Tuning a minibinder against an Immunity protein 35 domain

The starting design is an 89-residue minibinder that rests its second and third helices against a mostly helical face of its target, an Immunity protein 35 domain-containing protein from Actinomycetota.

Target sequence: MRSAPPTWKLEGFLDCLDAWAESESPDDDLRLVVTAWVLTRYEDPYQGVRREGGHPNLWYGVVPYSGDGAASVVVCGYWIEESTRTVRCDSFAKLTLAG

Starting binder: EKRAKERIKEIIKLAKKMEELVKPVKFDDDDTEEMPKILKIFLKLAFTFLELRSSSSGSPSSSDKKIIKLIYKVAKIFLRILEEILKSQ

The predicted pose of the binder on its target:
Amino acid sequence: MRSAPPTWKLEGFLDCLDAWAESESPDDDLRLVVTAWVLTRYEDPYQGVRREGGHPNLWYGVVPYSGDGAASVVVCGYWIEESTRTVRCDSFAKLTLAG
Amino acid sequence: EKRAKERIKEIIKLAKKMEELVKPVKFDDDDTEEMPKILKIFLKLAFTFLELRSSSSGSPSSSDKKIIKLIYKVAKIFLRILEEILKSQ
Repeated sequence: MRSAPPTWKLEGFLDCLDAWAESESPDDDLRLVVTAWVLTRYEDPYQGVRREGGHPNLWYGVVPYSGDGAASVVVCGYWIEESTRTVRCDSFAKLTLAG
Repeated sequence: EKRAKERIKEIIKLAKKMEELVKPVKFDDDDTEEMPKILKIFLKLAFTFLELRSSSSGSPSSSDKKIIKLIYKVAKIFLRILEEILKSQ
């Protein structure tokens, strides 16, 4: 069976990005990196993400190129709903890798 | 290196054209079929720009900041389209 059309519906990412920006005050470089990565979920929401244990539809991924000099990265969590082909944003968070 | 600088100029030109194309909140239904192709091109250019920036040791100039802001504005417009137009289907 060929896969469905490559496009996925995105929901809640604008709201999550606004909340993240208000909380973390990222510069424009980081905003672009994260927003461009979100757009790639449109074509393949499974690429580069891991399932959260205990939640069959919840996924988390590290946003590429989101590192800074303080050894932190941005992580995005979202739900994948196959029946509606929808990717629903759960959260953005800063993950500090040092220590 | 010389080719990387020419690539950045092309990205800026395309980003400005894309901003004009997606500026309206609504698309014609005919434009909706072309949107995934345009988005794919934009994403390739945006990540190429980000990769070139990450391999450069220089800090961003004021013109680099302007370019980043333009590309980010276009990226947000695409995200709004994906959330508003495709969701209504």

The binder's second helix covers the target's Ala36, Leu39 and Tyr42, while its third runs from the target's Asp28 and Leu32 across to Leu10 and Leu14. All structures and binding effects here are computed predictions, not laboratory measurements. Each round mutates the parent sequence, meaning the best design so far.

Round 1 changes Pro36 to Val and Glu83 to Trp. The proline rests on the target's Tyr42, and the glutamate hydrogen bonds to the target's backbone at Gly12, Phe13 and Leu14. After these mutations, the binder is predicted to bind far more loosely. No reliable bound arrangement emerges. Tryptophan probably cannot replace the glutamate's hydrogen bonds, though either mutation could be responsible.

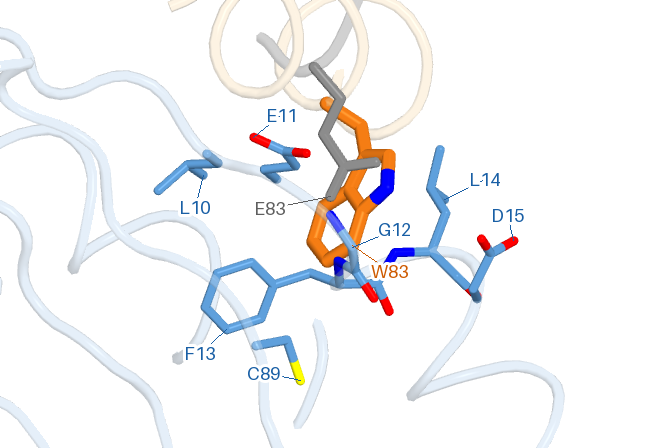
Glu83 to Trp is overlaid on the parent's pose, with the old side chain gray, the new one orange and target residues, including Leu10 through Asp15, blue. Only one of the repeated predictions is pictured each time, with dashes for its possible hydrogen bonds; a bond that most other predictions lack is treated as absent in the text.

Round 2 pairs Phe47 to Leu with Glu83 to Ile. The phenylalanine lies against the target's Ala36, Thr40 and Tyr65, away from the glutamate's backbone site. With this pair, the binder is expected to bind much less tightly. Its placement is uncertain, plausibly because it gives up both a broad aromatic surface and a polar anchor.

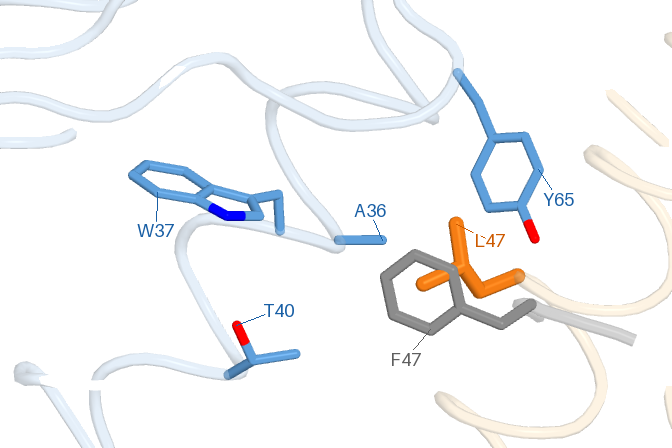
Phe47 to Leu is overlaid on the parent's pose beside target Ala36, Trp37, Thr40 and Tyr65.

Round 3 makes Leu43 to Ile, over the target's Ala36, Leu39 and Thr40, and Glu83 to Leu, beside the target's Gly12. The predicted verdict on binding: much worsened. The new contacts cannot be trusted, but leucine is close to glutamate in size, which hints that position 83 needs polar chemistry.

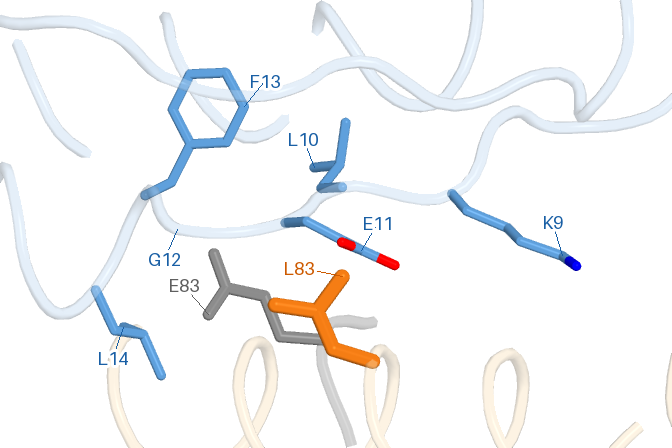
Glu83 to Leu appears beside target Lys9 through Leu14.

For round 4, let's talk about Met35 to Phe, Leu39 to Ala and Ala75 to Asn. The methionine grazes the target's Tyr42, the leucine meets Tyr42 and the target's own Leu39, and the alanine faces target Thr35. The trio badly hurts predicted binding, leaving no dependable pose. Shortening the leucine may open a cavity, while asparagine may crowd a spot suited to alanine.

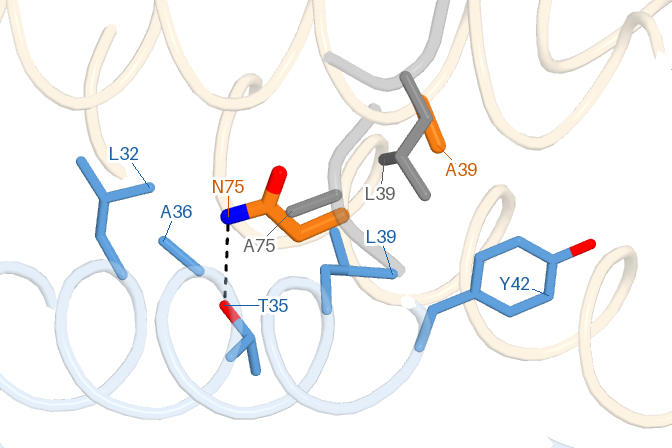
Ala75 to Asn and Leu39 to Ala are shown with target Thr35, Leu39 and Tyr42.

Round 5 brings Pro36 to Tyr, Ser54 to Ile and Tyr72 to Gly. On the target, the proline touches Tyr42, the serine skims Tyr65, and the tyrosine spans Arg31, Leu32 and Thr35. In comparison to the parent sequence, this binder shows a large loss of predicted affinity. Gly72 hardly reaches target Leu32, and the other new residues find no steady partner. The binder shifts, gaining contacts through its Arg3 and Arg7 but losing those of its Leu39 and Lys40. Removing the ring at 72 may take away a support.

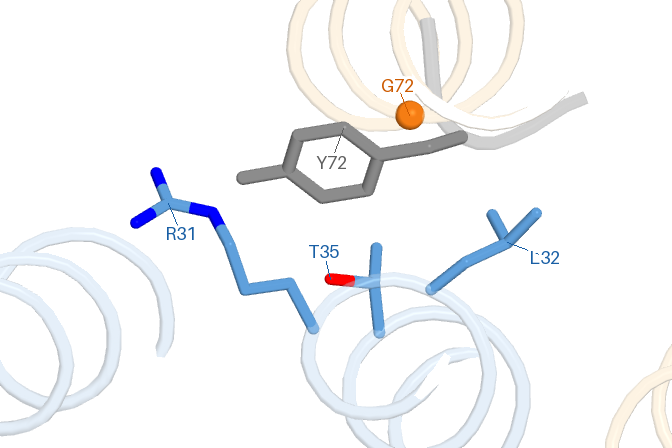
Tyr72 to Gly faces target Arg31, Leu32 and Thr35.

Round 6 tries Leu43 to His, over the target's Ala36, Leu39 and Thr40, and Ile71 to Thr, against its Leu32. Once these are made, the modelled interaction is undermined. Thr71 keeps its partner, but His43 only brushes target Thr40 and Glu43. The binder moves, breaking the salt bridge from its Lys40 to target Glu43. Histidine is probably too polar for this greasy patch.

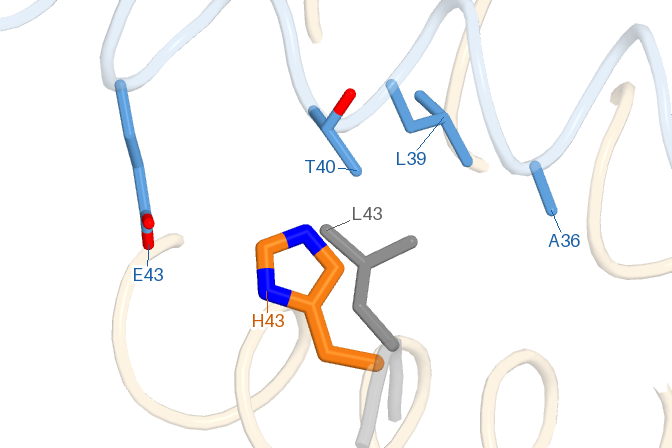
Leu43 to His sits by target Ala36, Leu39, Thr40 and Glu43.

Round 7 combines Phe47 to Val, Leu79 to Ile and Arg80 to Val. The phenylalanine covers the target's Ala36 region, the leucine nestles among its Phe13, Leu14, Val38 and Leu39, and the arginine leans on its Leu14. After these mutations, the binder is predicted to bind far more loosely. No convincing complex forms. All three replacements branch close to the backbone, which may limit their reach and destabilize the helices.

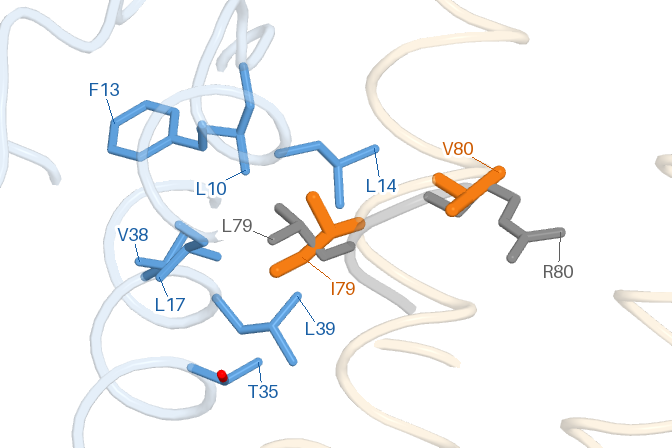
Leu79 to Ile and Arg80 to Val appear with target Phe13, Leu14, Val38 and Leu39.

Round 8 makes Leu79 to Phe and Glu83 to Tyr, at neighbouring turns of the helix that both touch the target's Phe13 and Leu14. With these rings, the binder is expected to bind much less tightly. Its position is unresolved, so crowding and lost hydrogen bonds are only plausible explanations.

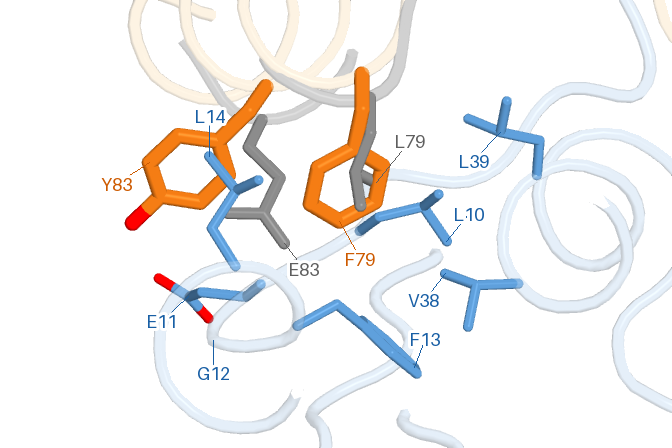
Leu79 to Phe and Glu83 to Tyr are drawn near target Leu10 through Leu14, Val38 and Leu39.

Round 9 changes Lys69 to Gln and Leu86 to Phe. The lysine forms a salt bridge with target Asp28, and the leucine touches target Tyr42. The predicted verdict on binding: steady. Gln69 hydrogen bonds to the same aspartate, and Phe86 lies against target Lys9. The new contacts may simply offset the old, and neither mutation is kept.

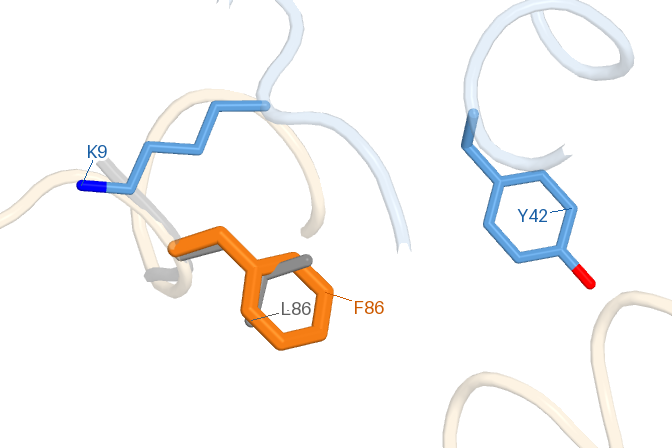
Leu86 to Phe is shown with target Lys9 and Tyr42.

In round 10, consider Tyr72 to Met and Lys87 to Ala. The tyrosine covers the target's Arg31, Leu32 and Thr35, while the lysine has no regular partner. The pair leaves predicted binding about the same. Met72 reaches the same residues, and Ala87 grazes target Lys9, suggesting that position 72 needs bulk more than a ring. The starting design remains the parent sequence.

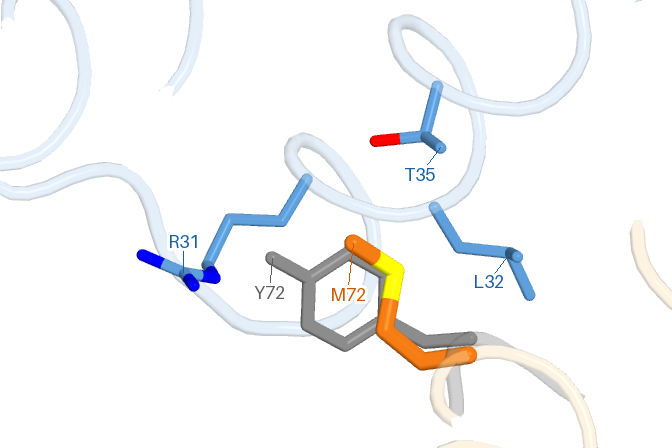
Tyr72 to Met lies beside target Arg31, Leu32 and Thr35.

Round 11 introduces Met35 to Leu, Leu50 to Ile and Ile71 to Leu. On the target, the methionine skims Tyr42, the leucine touches Leu32 and Val33, and the isoleucine also meets Leu32. In comparison to the parent sequence, this binder shows a gain in predicted affinity. Ile50 adds target Tyr65 to its partners, Leu71 stays on target Leu32, and Leu35 makes no lasting contact. The binder's Phe47 and Ser54 also settle against target Trp37 and Tyr65, respectively. Snugger packing here may explain the gain, though no mutation is tested alone. All three enter the parent sequence.

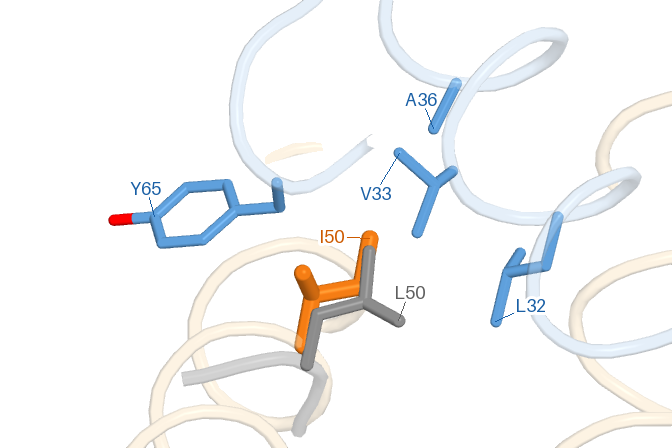
Leu50 to Ile sits among target Leu32, Val33, Ala36 and Tyr65.

Round 12 tests Asp30 to Leu, Ile68 to Thr and Arg80 to Lys. The aspartate has no steady contact, the isoleucine touches target Asp28, Asp29 and Leu32, and the arginine meets target Leu14. Once these are made, the modelled interaction is preserved at about the parent's level. Thr68 adds a hydrogen bond to target Asp29, Lys80 keeps its partner, and Leu30 stays unengaged. These positions seem tolerant, but the mutations are dropped.

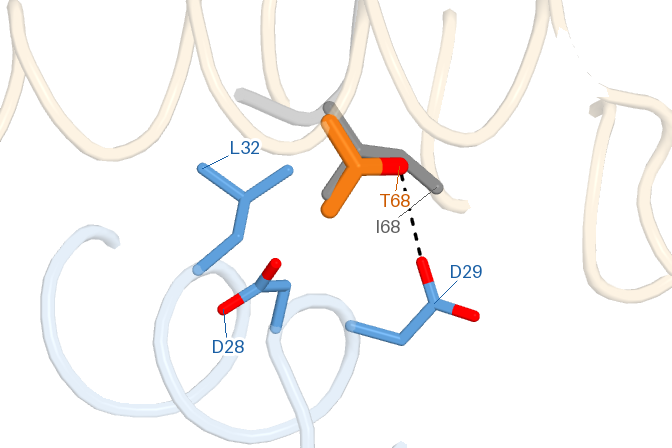
Ile68 to Thr faces target Asp28, Asp29 and Leu32.

Round 13 makes Pro36 to Leu and Leu86 to Ser. The proline sits on target Tyr42, and the leucine now only grazes target Lys9. After these mutations, the binder is predicted to bind tighter. Leu36 retains the tyrosine contact, while Ser86 rests against target Lys9 and hydrogen bonds to the backbone of target Leu10. The binder's Gln89 also reaches that lysine, and its Lys76 forms a salt bridge with target Asp18. The serine may help secure this end of the helix, though Leu36 could contribute too. Both join the parent sequence.

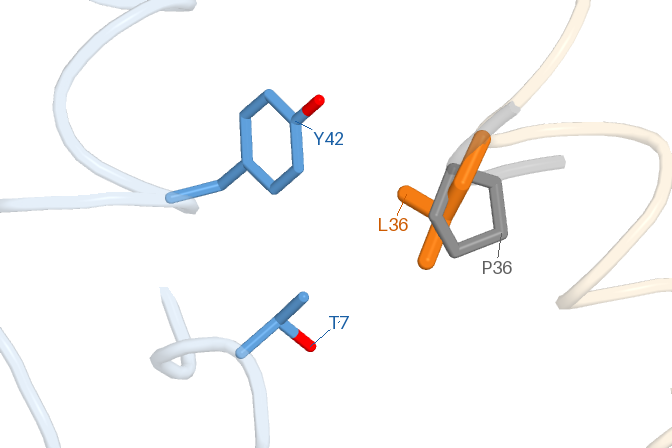
Pro36 to Leu appears with target Thr7 and Tyr42.

Round 14 tries Lys69 to Thr and Leu71 to Trp. In this parent the lysine just brushes target Asp28, and the leucine touches target Leu32. With this pair, the binder is expected to bind about as tightly. Thr69 hydrogen bonds to the aspartate and Trp71 holds the leucine, but the binder's Ile68 and Tyr72 lose some packing, perhaps cancelling any benefit. The parent sequence stands.

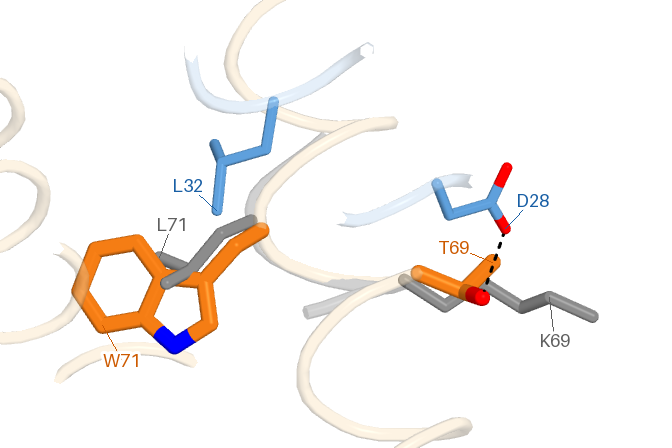
Leu71 to Trp and Lys69 to Thr are shown by target Asp28 and Leu32.

Round 15 combines Leu71 to Ile, Tyr72 to Met's branched counterpart Ile, and Glu83 to Met. The first two positions share the target's Leu32, and the glutamate holds its backbone from Gly12 to Leu14. The predicted verdict on binding: much worsened. There is no trustworthy pose to inspect. The starting design already accommodates Ile71, so suspicion falls on the other two mutations.

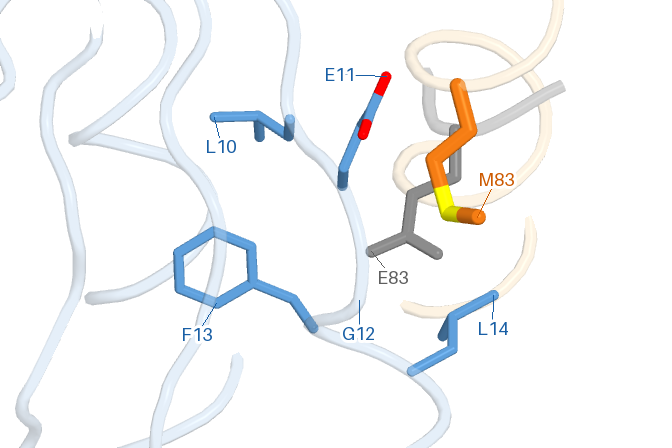
Glu83 to Met lies alongside target Leu10 through Leu14.

For round 16, let's look at Lys69 to Pro, Leu82 to Phe and Glu83 to Gly. The lysine skims target Asp28, the leucine lightly touches target Leu10, Leu39 and Tyr42, and the glutamate makes its backbone bonds. Together they sharply hurt predicted binding. Phe82 packs more fully against those same partners and Pro69 remains marginal, but Gly83 loses the hydrogen bonds. Extra packing apparently cannot compensate, and proline and glycine may also weaken the helix.

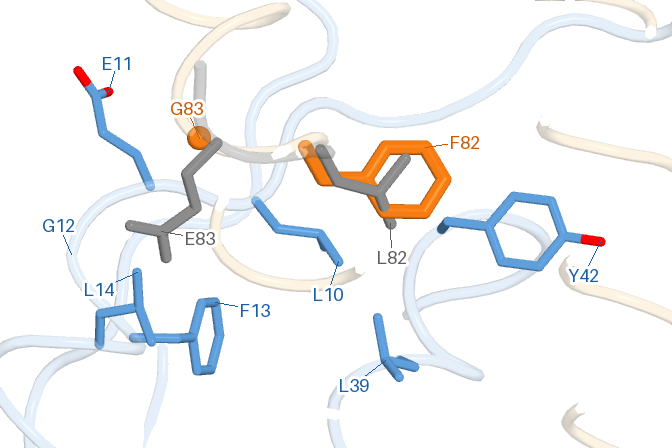
Glu83 to Gly and Leu82 to Phe appear with target Leu10 through Leu14, Leu39 and Tyr42.

Round 17 changes Leu36 to Ala, against target Tyr42, and Ser54 to Arg, against target Tyr65. In comparison to the parent sequence, this binder shows essentially no change in predicted affinity. Ala36 keeps its contact, and Arg54 adds a salt bridge to target Asp29 and a hydrogen bond to the backbone of target Tyr65. The binder's Lys76 salt bridge and Ser86 hydrogen bond disappear, possibly balancing those gains. Neither mutation is kept.

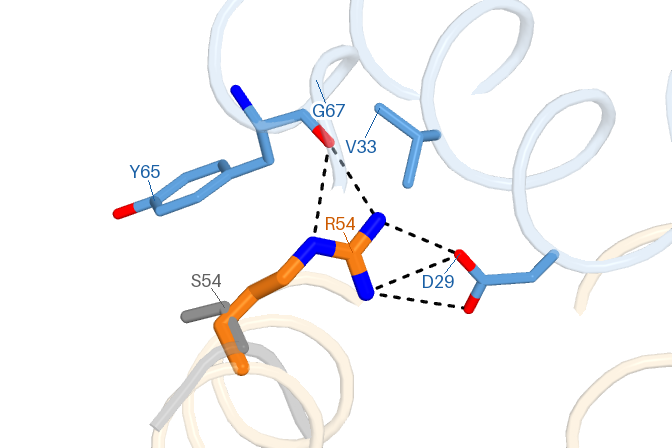
Ser54 to Arg is drawn near target Asp29, Val33, Tyr65 and Gly67.

The best design comes from round 13 and is predicted to bind far better than the start. It carries Met35 to Leu, Pro36 to Leu, Leu50 to Ile, Ile71 to Leu and Leu86 to Ser.

Final binder: EKRAKERIKEIIKLAKKMEELVKPVKFDDDDTEELLKILKIFLKLAFTFIELRSSSSGSPSSSDKKIIKLLYKVAKIFLRILEEISKSQ

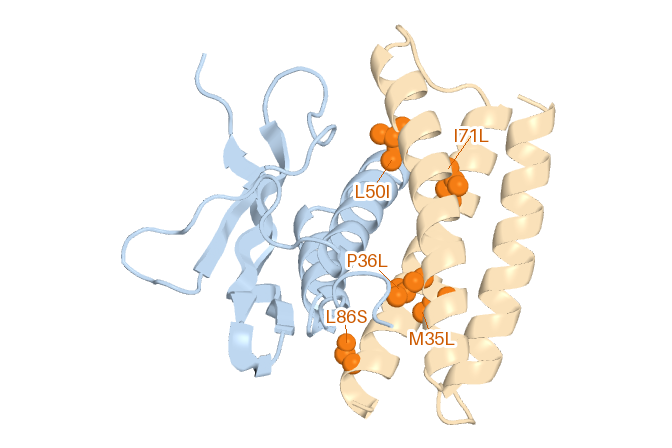
The whole complex shows the target in pale blue and the binder in pale orange, with mutated side chains as orange spheres.

The predictions favor a hydrophobic core with polar anchors around it. The binder's Leu39, Leu43, Phe47 and Leu79 cover the target's surface around Ala36 and Leu39, with a small Ala75 facing target Thr35. Binder Ile50 and Leu71 suit the area around target Leu32, helped by a sizeable residue such as tyrosine or methionine at 72. At the edges, the favored binder uses Glu83 and Ser86 to hydrogen bond to the target's backbone, and Lys40 and Lys76 to pair with target Glu43 and Asp18.

The predictions argue most strongly against replacing the binder's Glu83: every variant lacking it fares far worse, although each carries other mutations too. They also disfavor shrinking the core side chains, making them polar, or putting glycine or proline in the third helix. Binder positions 36, 68, 69 and 71 allow more variety, but an added contact seems to help only when the rest of the interface holds.